# Editing an antibody Fv against a DUF3168 domain-containing protein

An aspartate, the second of an adjacent pair in a surface loop, was the most distinctive residue of the site studied here on a DUF3168 domain-containing protein. The binder was an antibody Fv. All structures and binding outcomes below were computed, not measured.

Target sequence: MLPIAPMPDVELVAIDLLAEVLDDSVTVGSEWPEDLAQHLPVVAVSLGPSGGSAIKAVTANRGLDIDVLAPTKGEARDLAALVSAHLIAAQGTKRPGAQIYGVDETSFIWLPDPVTNIPRYVLVMSMVVRPA

Starting Fv: VH: QVQLQQSDAELVKPGASVKISCKASGYTFTSRSIHWVKQKPEQGLEWIGYINFKKGRTKYNEKFKGKATLTADKSSSTAYMQLNSLTSEDSAVYFCKMSKHNYWGQGTTLTVSS VL: DIVMTQSQKFMSTSLGNRVSVTCKASQNVGRLLAWFQQKPGQSPKTLIYSALRRASGVPDRFTGSGSGTDFTLTINNVQSEDLAEYFCQQTHLPPRTFGGGTKLEIK

Predicted structure:
Amino acid sequence: MLPIAPMPDVELVAIDLLAEVLDDSVTVGSEWPEDLAQHLPVVAVSLGPSGGSAIKAVTANRGLDIDVLAPTKGEARDLAALVSAHLIAAQGTKRPGAQIYGVDETSFIWLPDPVTNIPRYVLVMSMVVRPA
Amino acid sequence: QVQLQQSDAELVKPGASVKISCKASGYTFTSRSIHWVKQKPEQGLEWIGYINFKKGRTKYNEKFKGKATLTADKSSSTAYMQLNSLTSEDSAVYFCKMSKHNYWGQGTTLTVSS
Amino acid sequence: DIVMTQSQKFMSTSLGNRVSVTCKASQNVGRLLAWFQQKPGQSPKTLIYSALRRASGVPDRFTGSGSGTDFTLTINNVQSEDLAEYFCQQTHLPPRTFGGGTKLEIK
Repeated sequence: MLPIAPMPDVELVAIDLLAEVLDDSVTVGSEWPEDLAQHLPVVAVSLGPSGGSAIKAVTANRGLDIDVLAPTKGEARDLAALVSAHLIAAQGTKRPGAQIYGVDETSFIWLPDPVTNIPRYVLVMSMVVRPA
Repeated sequence: QVQLQQSDAELVKPGASVKISCKASGYTFTSRSIHWVKQKPEQGLEWIGYINFKKGRTKYNEKFKGKATLTADKSSSTAYMQLNSLTSEDSAVYFCKMSKHNYWGQGTTLTVSS
Repeated sequence: DIVMTQSQKFMSTSLGNRVSVTCKASQNVGRLLAWFQQKPGQSPKTLIYSALRRASGVPDRFTGSGSGTDFTLTINNVQSEDLAEYFCQQTHLPPRTFGGGTKLEIK
């Protein structure tokens, strides 16, 4: 057991995966871009509050909070469903630096941005990973 | 086998317009975007913009708004870039590129002669 | 716009050596970065996408590393056919800007 292998950055893993599978017209990142309306649709991925859990110190269970913003409610909903489906489909796969064991959708909520009224769905996903 | 075939080289006069085509074959494009890239001789690459076939959505580099217009014909799997009000600064090789994977067109050389 | 900087325009090496081409982004792009190879008179060819992943048909002596703002393309065991110009491109935000390029010469 020679090299120390920190748990993967699931935020980066999810962003990379989503950018690969989603159309290039979708902005994927860890933050909302400046000039949000000009970059719609947007998928912003951040670590959620469920981090730090480990099964036998081999795996980590990480929460992901995902904002899905689009010009219309229907577009935001359809994109959010697609994002969730792609993340769930990644269970059992290996990505650079990470083995993904399980992915679950724990929340799927209509939550328009209160300041701009830009349509937004919010996903909460859980992901179980180990270093690979 | 995916292939992007671009239209032939063009020699045009200043002030004219040209329309460069990029025909894709060997794959279904409904969820794909075509990107356009400019390369002047012995210079770097500049991203012009993309067009998405499914929704017709376009995005342009601000430097090329008004200069380039991107369109697509879904039934023929062909993307087009029209360049307007041509000047010598528009002389370059123009590439199309499919969004994902390693598929680039062969390039279309545009020469704007005074 | 996100500025992509390749600080070395020219690099020279010998067959069999290891060479590293660097690329710096003016802001965090995560792993949303691609590397391209362009040989004289040819179209660019995608070598690496998503910072770390080799495109189909690319020899395993080409590797990508980095995330955030600092990225490296490493060519191990340099071959004569690796004579080319190498470009990075960020794919995070439009405009999807390219680095200025690095020309690799082989002695």

Numbering runs sequentially along each chain. Binder residues carry the prefix VH or VL, and unprefixed residues belong to the target. In the starting model, that aspartate, D24, formed salt bridges with VH K100 and VL R96 and a hydrogen bond with VH H35. Each step was compared with the best design up to that point, called the reference.

## Step 1: VH R57Q

Engineered into the reference, VH R57Q was predicted to preserve binding. The arginine, in CDR-H2, had formed a salt bridge with E75 on a target helix. Glutamine hydrogen-bonded to S25 instead, and VH S99 gained a hydrogen bond to D24. The salt bridge thus appeared replaceable, but the edit was not kept.

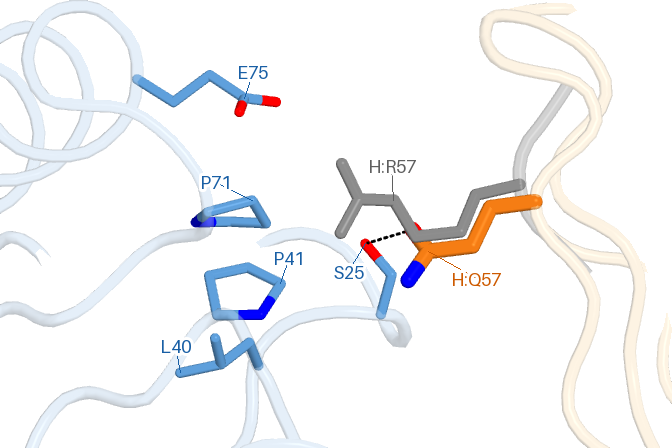
VH R57Q near target S25, P41, P71 and E75, with the old side chain gray, the new one orange and target residues blue. Throughout, dashed lines are the polar contacts of just the one model drawn; the description keeps to bonds found in a majority of the models.

## Step 2: VH Y50S

For the VH Y50S variant, predicted binding persisted about unchanged. The CDR-H2 tyrosine had rested against S25, whereas serine made no lasting contact. VH K59 lost its hydrogen bond to the Q38 backbone and VH K100 its salt bridge with D24, while VL P94 settled against H39. The contacts did not explain why these losses cost so little. Tyrosine stayed.

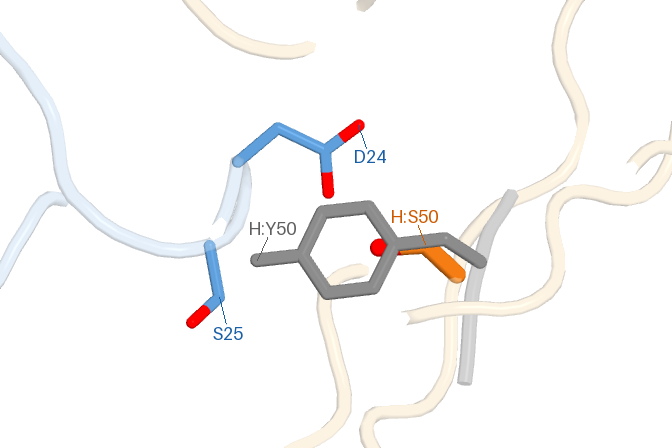
VH Y50S beside target D24 and S25.

## Step 3: VH S33K and VL L32A

The computed verdict on VH S33K with VL L32A was greatly reduced binding. The CDR-H1 serine had hydrogen-bonded to D23, and the CDR-L1 leucine had lain against I15. The variant could not be placed reliably on the target, so its contacts were unknown. Lysine may have been too long despite its complementary charge, or alanine too small to cover I15. Both were discarded.

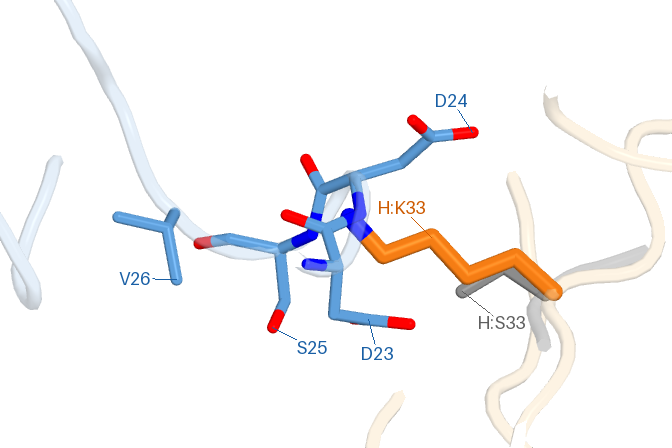
VH S33K, overlaid on the reference pose, with target D23, D24, S25 and V26.

## Step 4: VH S33E and VH R57K

With VH S33E and VH R57K, affinity was expected to decrease sharply. The edits replaced the hydrogen-bond partner of D23 and the salt-bridge partner of E75, and no dependable binding geometry emerged. Since VH position 57 had tolerated glutamine, suspicion fell on the glutamate, a longer, negative side chain beside two aspartates. The pair was rejected.

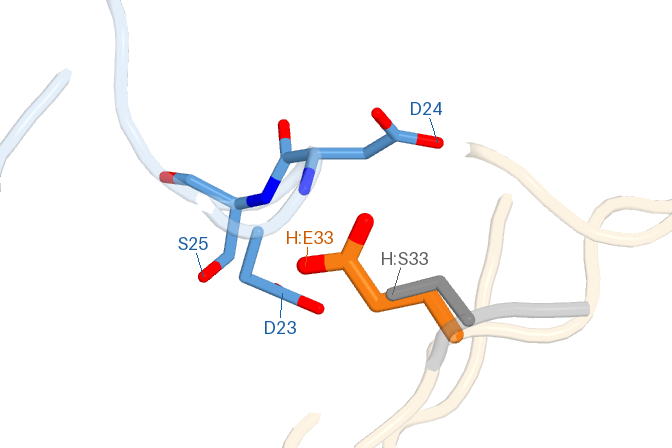
VH S33E, overlaid on the reference pose, with target D23, D24 and S25.

## Step 5: VH S33N and VL L52F

The variant carrying VH S33N and VL L52F had far lower predicted affinity than the reference. The serine had bonded to D23 and the CDR-L2 leucine had contacted P96, but the new arrangement was uncertain. Positive, negative and neutral replacements for VH S33 had now all accompanied large losses, suggesting little room there, although none was tested alone. Neither edit was retained.

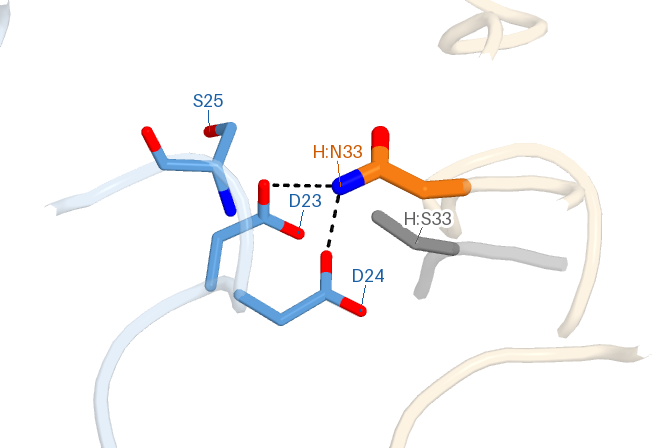
VH S33N beside target D23, D24 and S25.

## Step 6: VH S99Y and VL L32V

Introduced together, VH S99Y and VL L32V were predicted to loosen binding severely. The CDR-H3 serine had only grazed D24, and the leucine had covered I15. Again the complex could not be modelled with confidence. Tyrosine may have crowded the aspartate loop, or the shorter valine may have fallen short of the target. The reference stood.

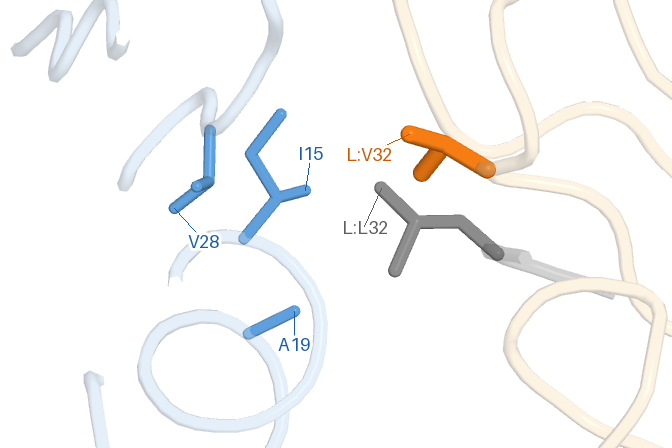
VL L32V near target I15, A19 and V28.

## Step 7: VH N52E

For VH N52E, modelled binding remained about the same. The CDR-H2 asparagine had hydrogen-bonded to D23, and glutamate replaced that bond with a negative charge close to the aspartate. Such a pairing is normally repulsive, and the contacts did not explain its tolerance. The original bond evidently mattered little. The edit was set aside.

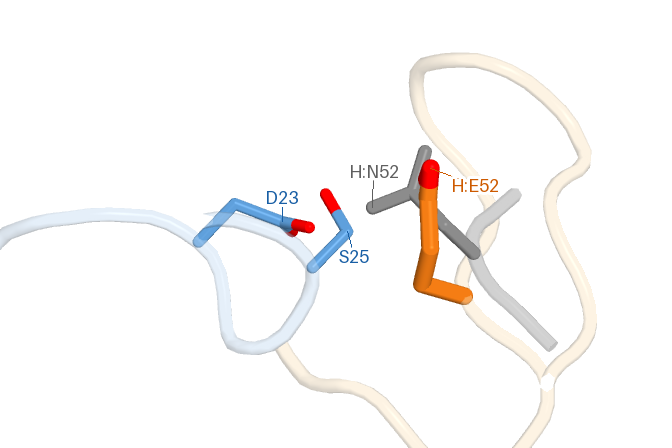
VH N52E beside target D23 and S25.

## Step 8: VH N52Y

The predicted verdict on VH N52Y was improved binding. Tyrosine gave up the hydrogen bond to D23 and lay against both D23 and S25. VH S99 gained a hydrogen bond to D23 and VL P94 met H39, while VL R96 lost its bond to the D24 backbone. A bulkier, less polar side chain probably suited this spot, with a neighbour supplying the aspartate's polar partner. This variant became the reference.

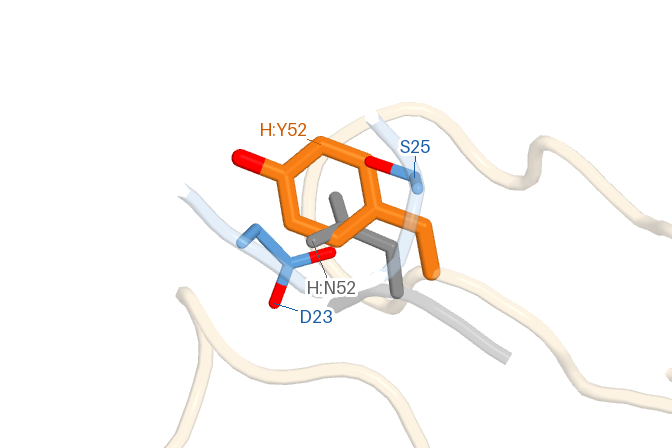
VH N52Y beside target D23 and S25.

## Step 9: VH K55Y and VH R57W

With VH K55Y and VH R57W, affinity was expected to increase. In CDR-H2, the lysine had merely brushed E75, while the arginine had touched P41 and formed a salt bridge with E75. The new tyrosine leaned on E75 and hydrogen-bonded to D78. Tryptophan spread across S25, P41, P71 and E75, also hydrogen-bonding to the glutamate.

VH K59 gained contact with H39 and a bond to the L40 backbone, and VH S99 bonded to the D24 backbone, although VH H35 lost its bond to D24. Proline rings pair well with aromatic faces, so broader coverage plausibly outweighed the lost charge pair. The edits shared the credit, and both were carried forward.

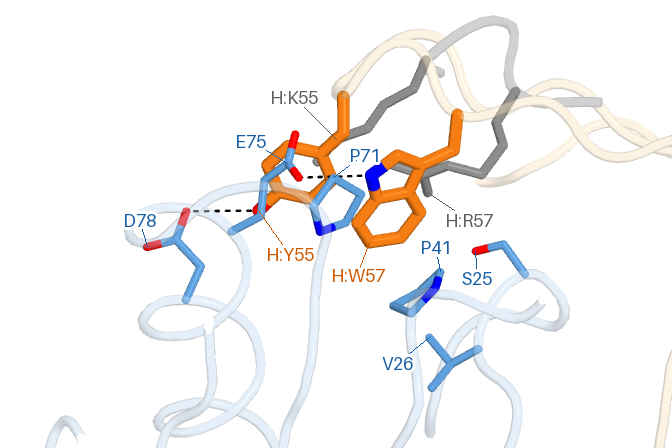
VH R57W and VH K55Y with target S25, P41, P71, E75 and D78.

## Step 10: VL G30Y and VL P94L

The variant combining VL G30Y and VL P94L had higher predicted affinity than the reference. The CDR-L1 glycine had scarcely reached L12. Tyrosine covered L12, I15, G29 and S30 and hydrogen-bonded to the backbone and side chain of S30, matching a nonpolar patch with a polar rim.

In CDR-L3, leucine kept the proline's contact with H39 and added a backbone hydrogen bond to it, plausibly through the amide hydrogen that proline lacks. VL L93 also met H39, while the VH Y55 bond to D78, the VH K59 contact with H39 and the VL R96 contact with D24 lapsed. Either edit could have driven the gain, and both entered the reference.

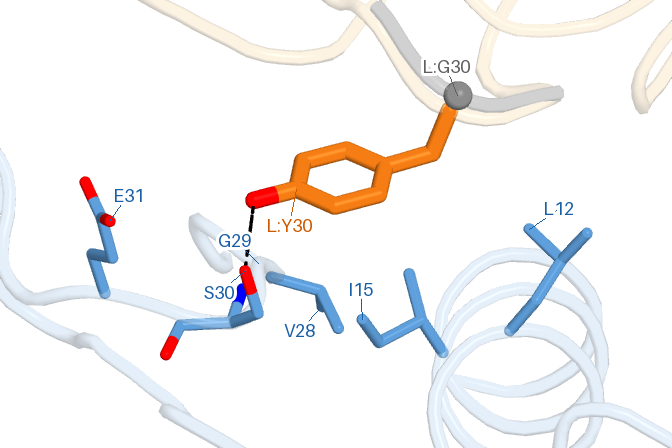
VL G30Y with target L12, I15, G29 and S30.

## Step 11: VH S99R and VL L93P

Engineered into the reference, VH S99R and VL L93P were predicted to weaken binding greatly. The serine had hydrogen-bonded to D23 and D24. Arginine still touched D24 but bonded to the A19 backbone instead, and VH K100 lost its links to A19, D23 and D24. Proline kept only glancing contact with T27 and H39, where leucine had fitted against H39.

A restored VH H35 bond to D24 and closer contact between VL R53 and E20 did not compensate. As in step 6, a large residue at VH position 99 may have crowded the loop, but the proline could also have been responsible. Both were dropped.

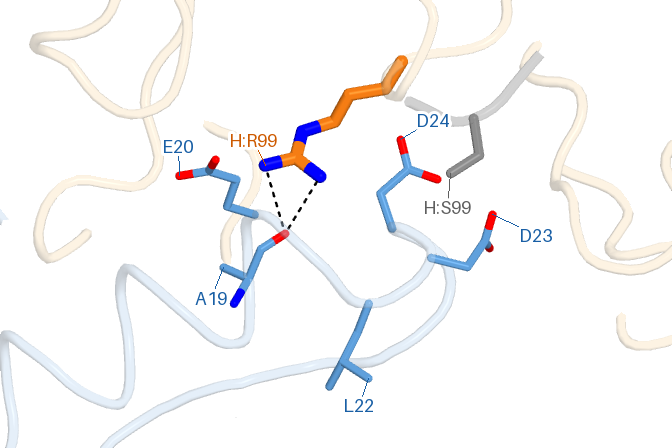
VH S99R with target A19, L22, D23 and D24.

## Step 12: VL L32Q

For the VL L32Q variant, predicted binding improved. Leucine had contacted I15 and A19. Glutamine gave up I15, kept A19 and hydrogen-bonded to the backbone of V28, in a target strand. It probably combined enough reach with a polar tip, neither of which alanine or valine had offered.

VH Y55 regained D78 and VL S50 met E20, while VH H35, VL Y30 and VL R31 lost close contact with D24, S30 and L12, respectively. The edit was adopted.

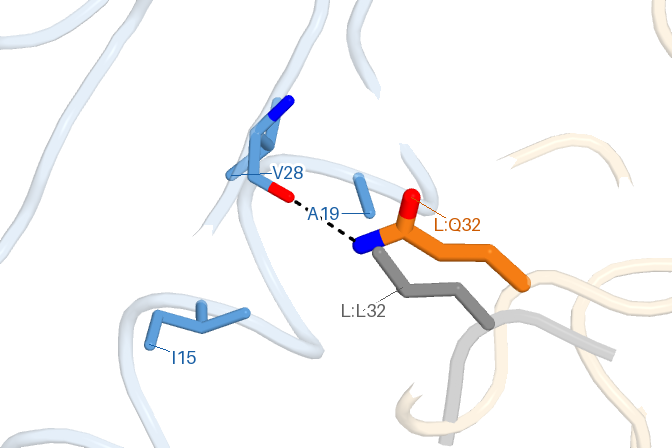
VL L32Q near target I15, A19 and V28.

## Step 13: VL L94F

The computed verdict on VL L94F was essentially unchanged binding. Phenylalanine retained the leucine's contact and backbone hydrogen bond with H39 and also reached S25. VH H35 regained contact with D24, but VH Y50 and VH Y55 lost hydrogen bonds to the S25 backbone and D78. Either hydrophobic residue seemed adequate, and leucine stayed.

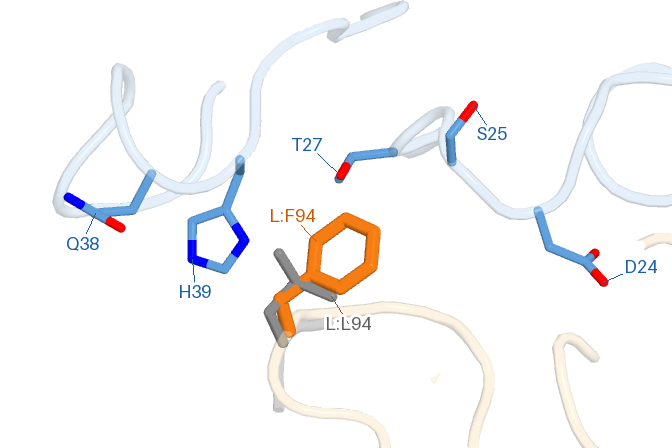
VL L94F with target S25, T27, Q38 and H39.

## Step 14: VH Y55F and VL L52I

With VH Y55F and VL L52I, affinity was expected to stay put. Lacking the hydroxyl, phenylalanine lost the bond to D78 and only skimmed E75. Isoleucine, like the leucine by this stage, hardly touched P96. The D78 bond therefore looked dispensable, hinting that tryptophan had contributed more in step 9. Neither edit was kept.

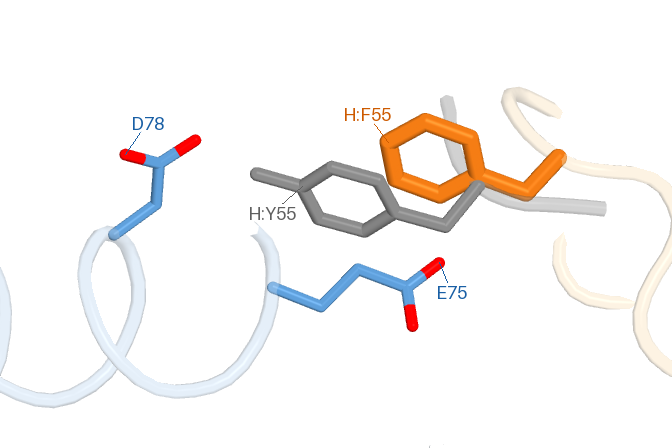
VH Y55F beside target E75 and D78.

## Step 15: VH R32H

Variant VH R32H had a predicted affinity similar to that of the reference. Both arginine and histidine at this CDR-H1 position made only marginal contact with D23, so the positive charge was probably too peripheral to matter. Arginine remained.

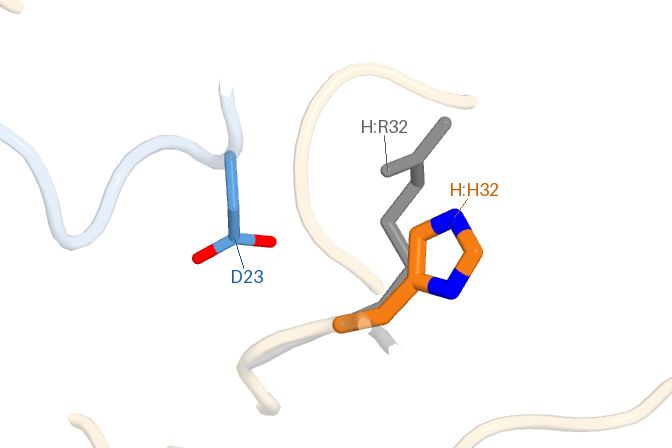
VH R32H near target D23.

## Step 16: VH R32H and VH Y52L

Introduced together, VH R32H and VH Y52L were predicted to preserve binding. Histidine again stayed at the fringe of D23. Leucine only brushed D23 and S25, where tyrosine had rested on D23, and VH K100 lost close contact with D24. An aromatic ring was apparently not essential at VH position 52, though the contacts did not explain how leucine kept pace. The reference was unchanged.

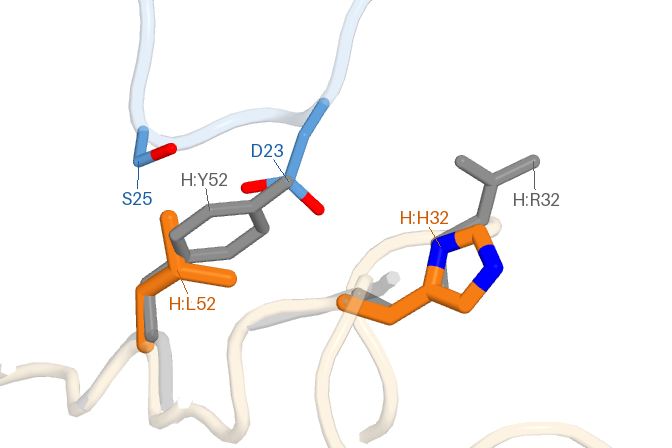
VH Y52L and VH R32H with target D23 and S25.

## Step 17: VH K100Y

For VH K100Y, modelled binding persisted at about the same level. The CDR-H3 lysine had formed a salt bridge with D24 and hydrogen bonds to the A19 and L22 backbone, whereas tyrosine held no consistent contact. VH S33 and VH H35 gained hydrogen bonds to D24, which may have offset the loss. Lysine was retained.

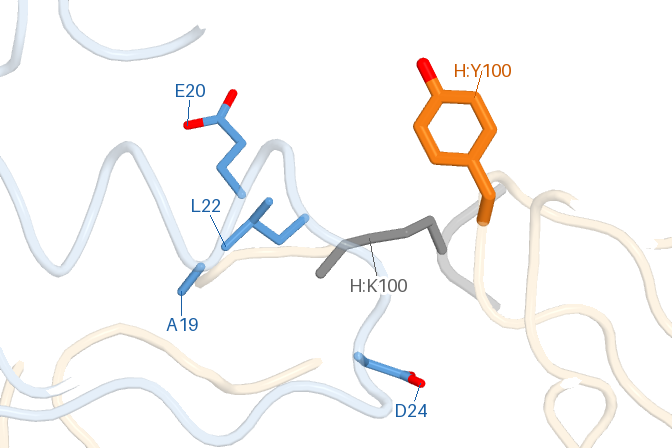
VH K100Y with target A19, E20, L22 and D24.

## The resulting design

The best design was the reference established in step 12, carrying VH N52Y, K55Y and R57W and VL G30Y, L32Q and P94L. It was predicted to bind far better than the starting Fv, with a confidently modelled interface.

Final Fv: VH: QVQLQQSDAELVKPGASVKISCKASGYTFTSRSIHWVKQKPEQGLEWIGYIYFKYGWTKYNEKFKGKATLTADKSSSTAYMQLNSLTSEDSAVYFCKMSKHNYWGQGTTLTVSS VL: DIVMTQSQKFMSTSLGNRVSVTCKASQNVYRQLAWFQQKPGQSPKTLIYSALRRASGVPDRFTGSGSGTDFTLTINNVQSEDLAEYFCQQTHLLPRTFGGGTKLEIK

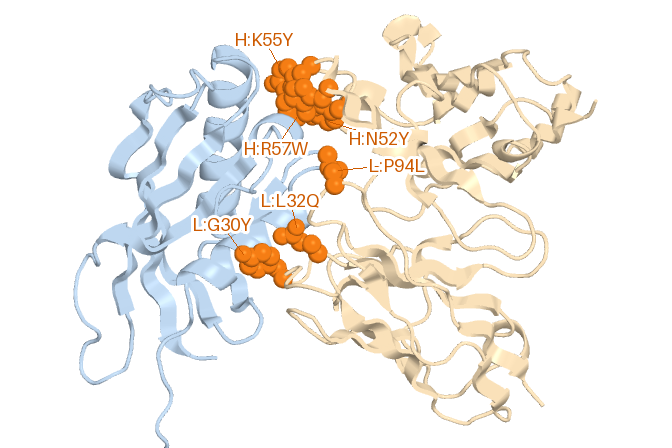
The whole final complex, with the target pale blue, the binder pale orange and side chains that differ from the start as orange spheres.

## What the target wanted from a binder

At the D23–D24 loop, the predictions favored small hydrogen-bonding serines at VH positions 33 and 99, with tyrosine or leucine at VH position 52. Around it, they favored broad side chains with polar groups: tryptophan at VH position 57 over P41, P71 and E75, and tyrosine at VL position 30 over L12, I15 and S30, each introduced with a second edit. Glutamine at VL position 32 suited the V28 backbone, and leucine or phenylalanine at VL position 94 suited H39.

Charge complementarity alone was a poor guide, since salt bridges from VH positions 57 and 100 could be lost without predicted cost. Those from VL R31 to D16 and VL R53 to E20 were present in the final model but untested. The predictions argued against enlarging either VH serine, shortening VL position 32 to alanine or valine, or placing proline at VL position 93, although each of these warnings came from paired edits.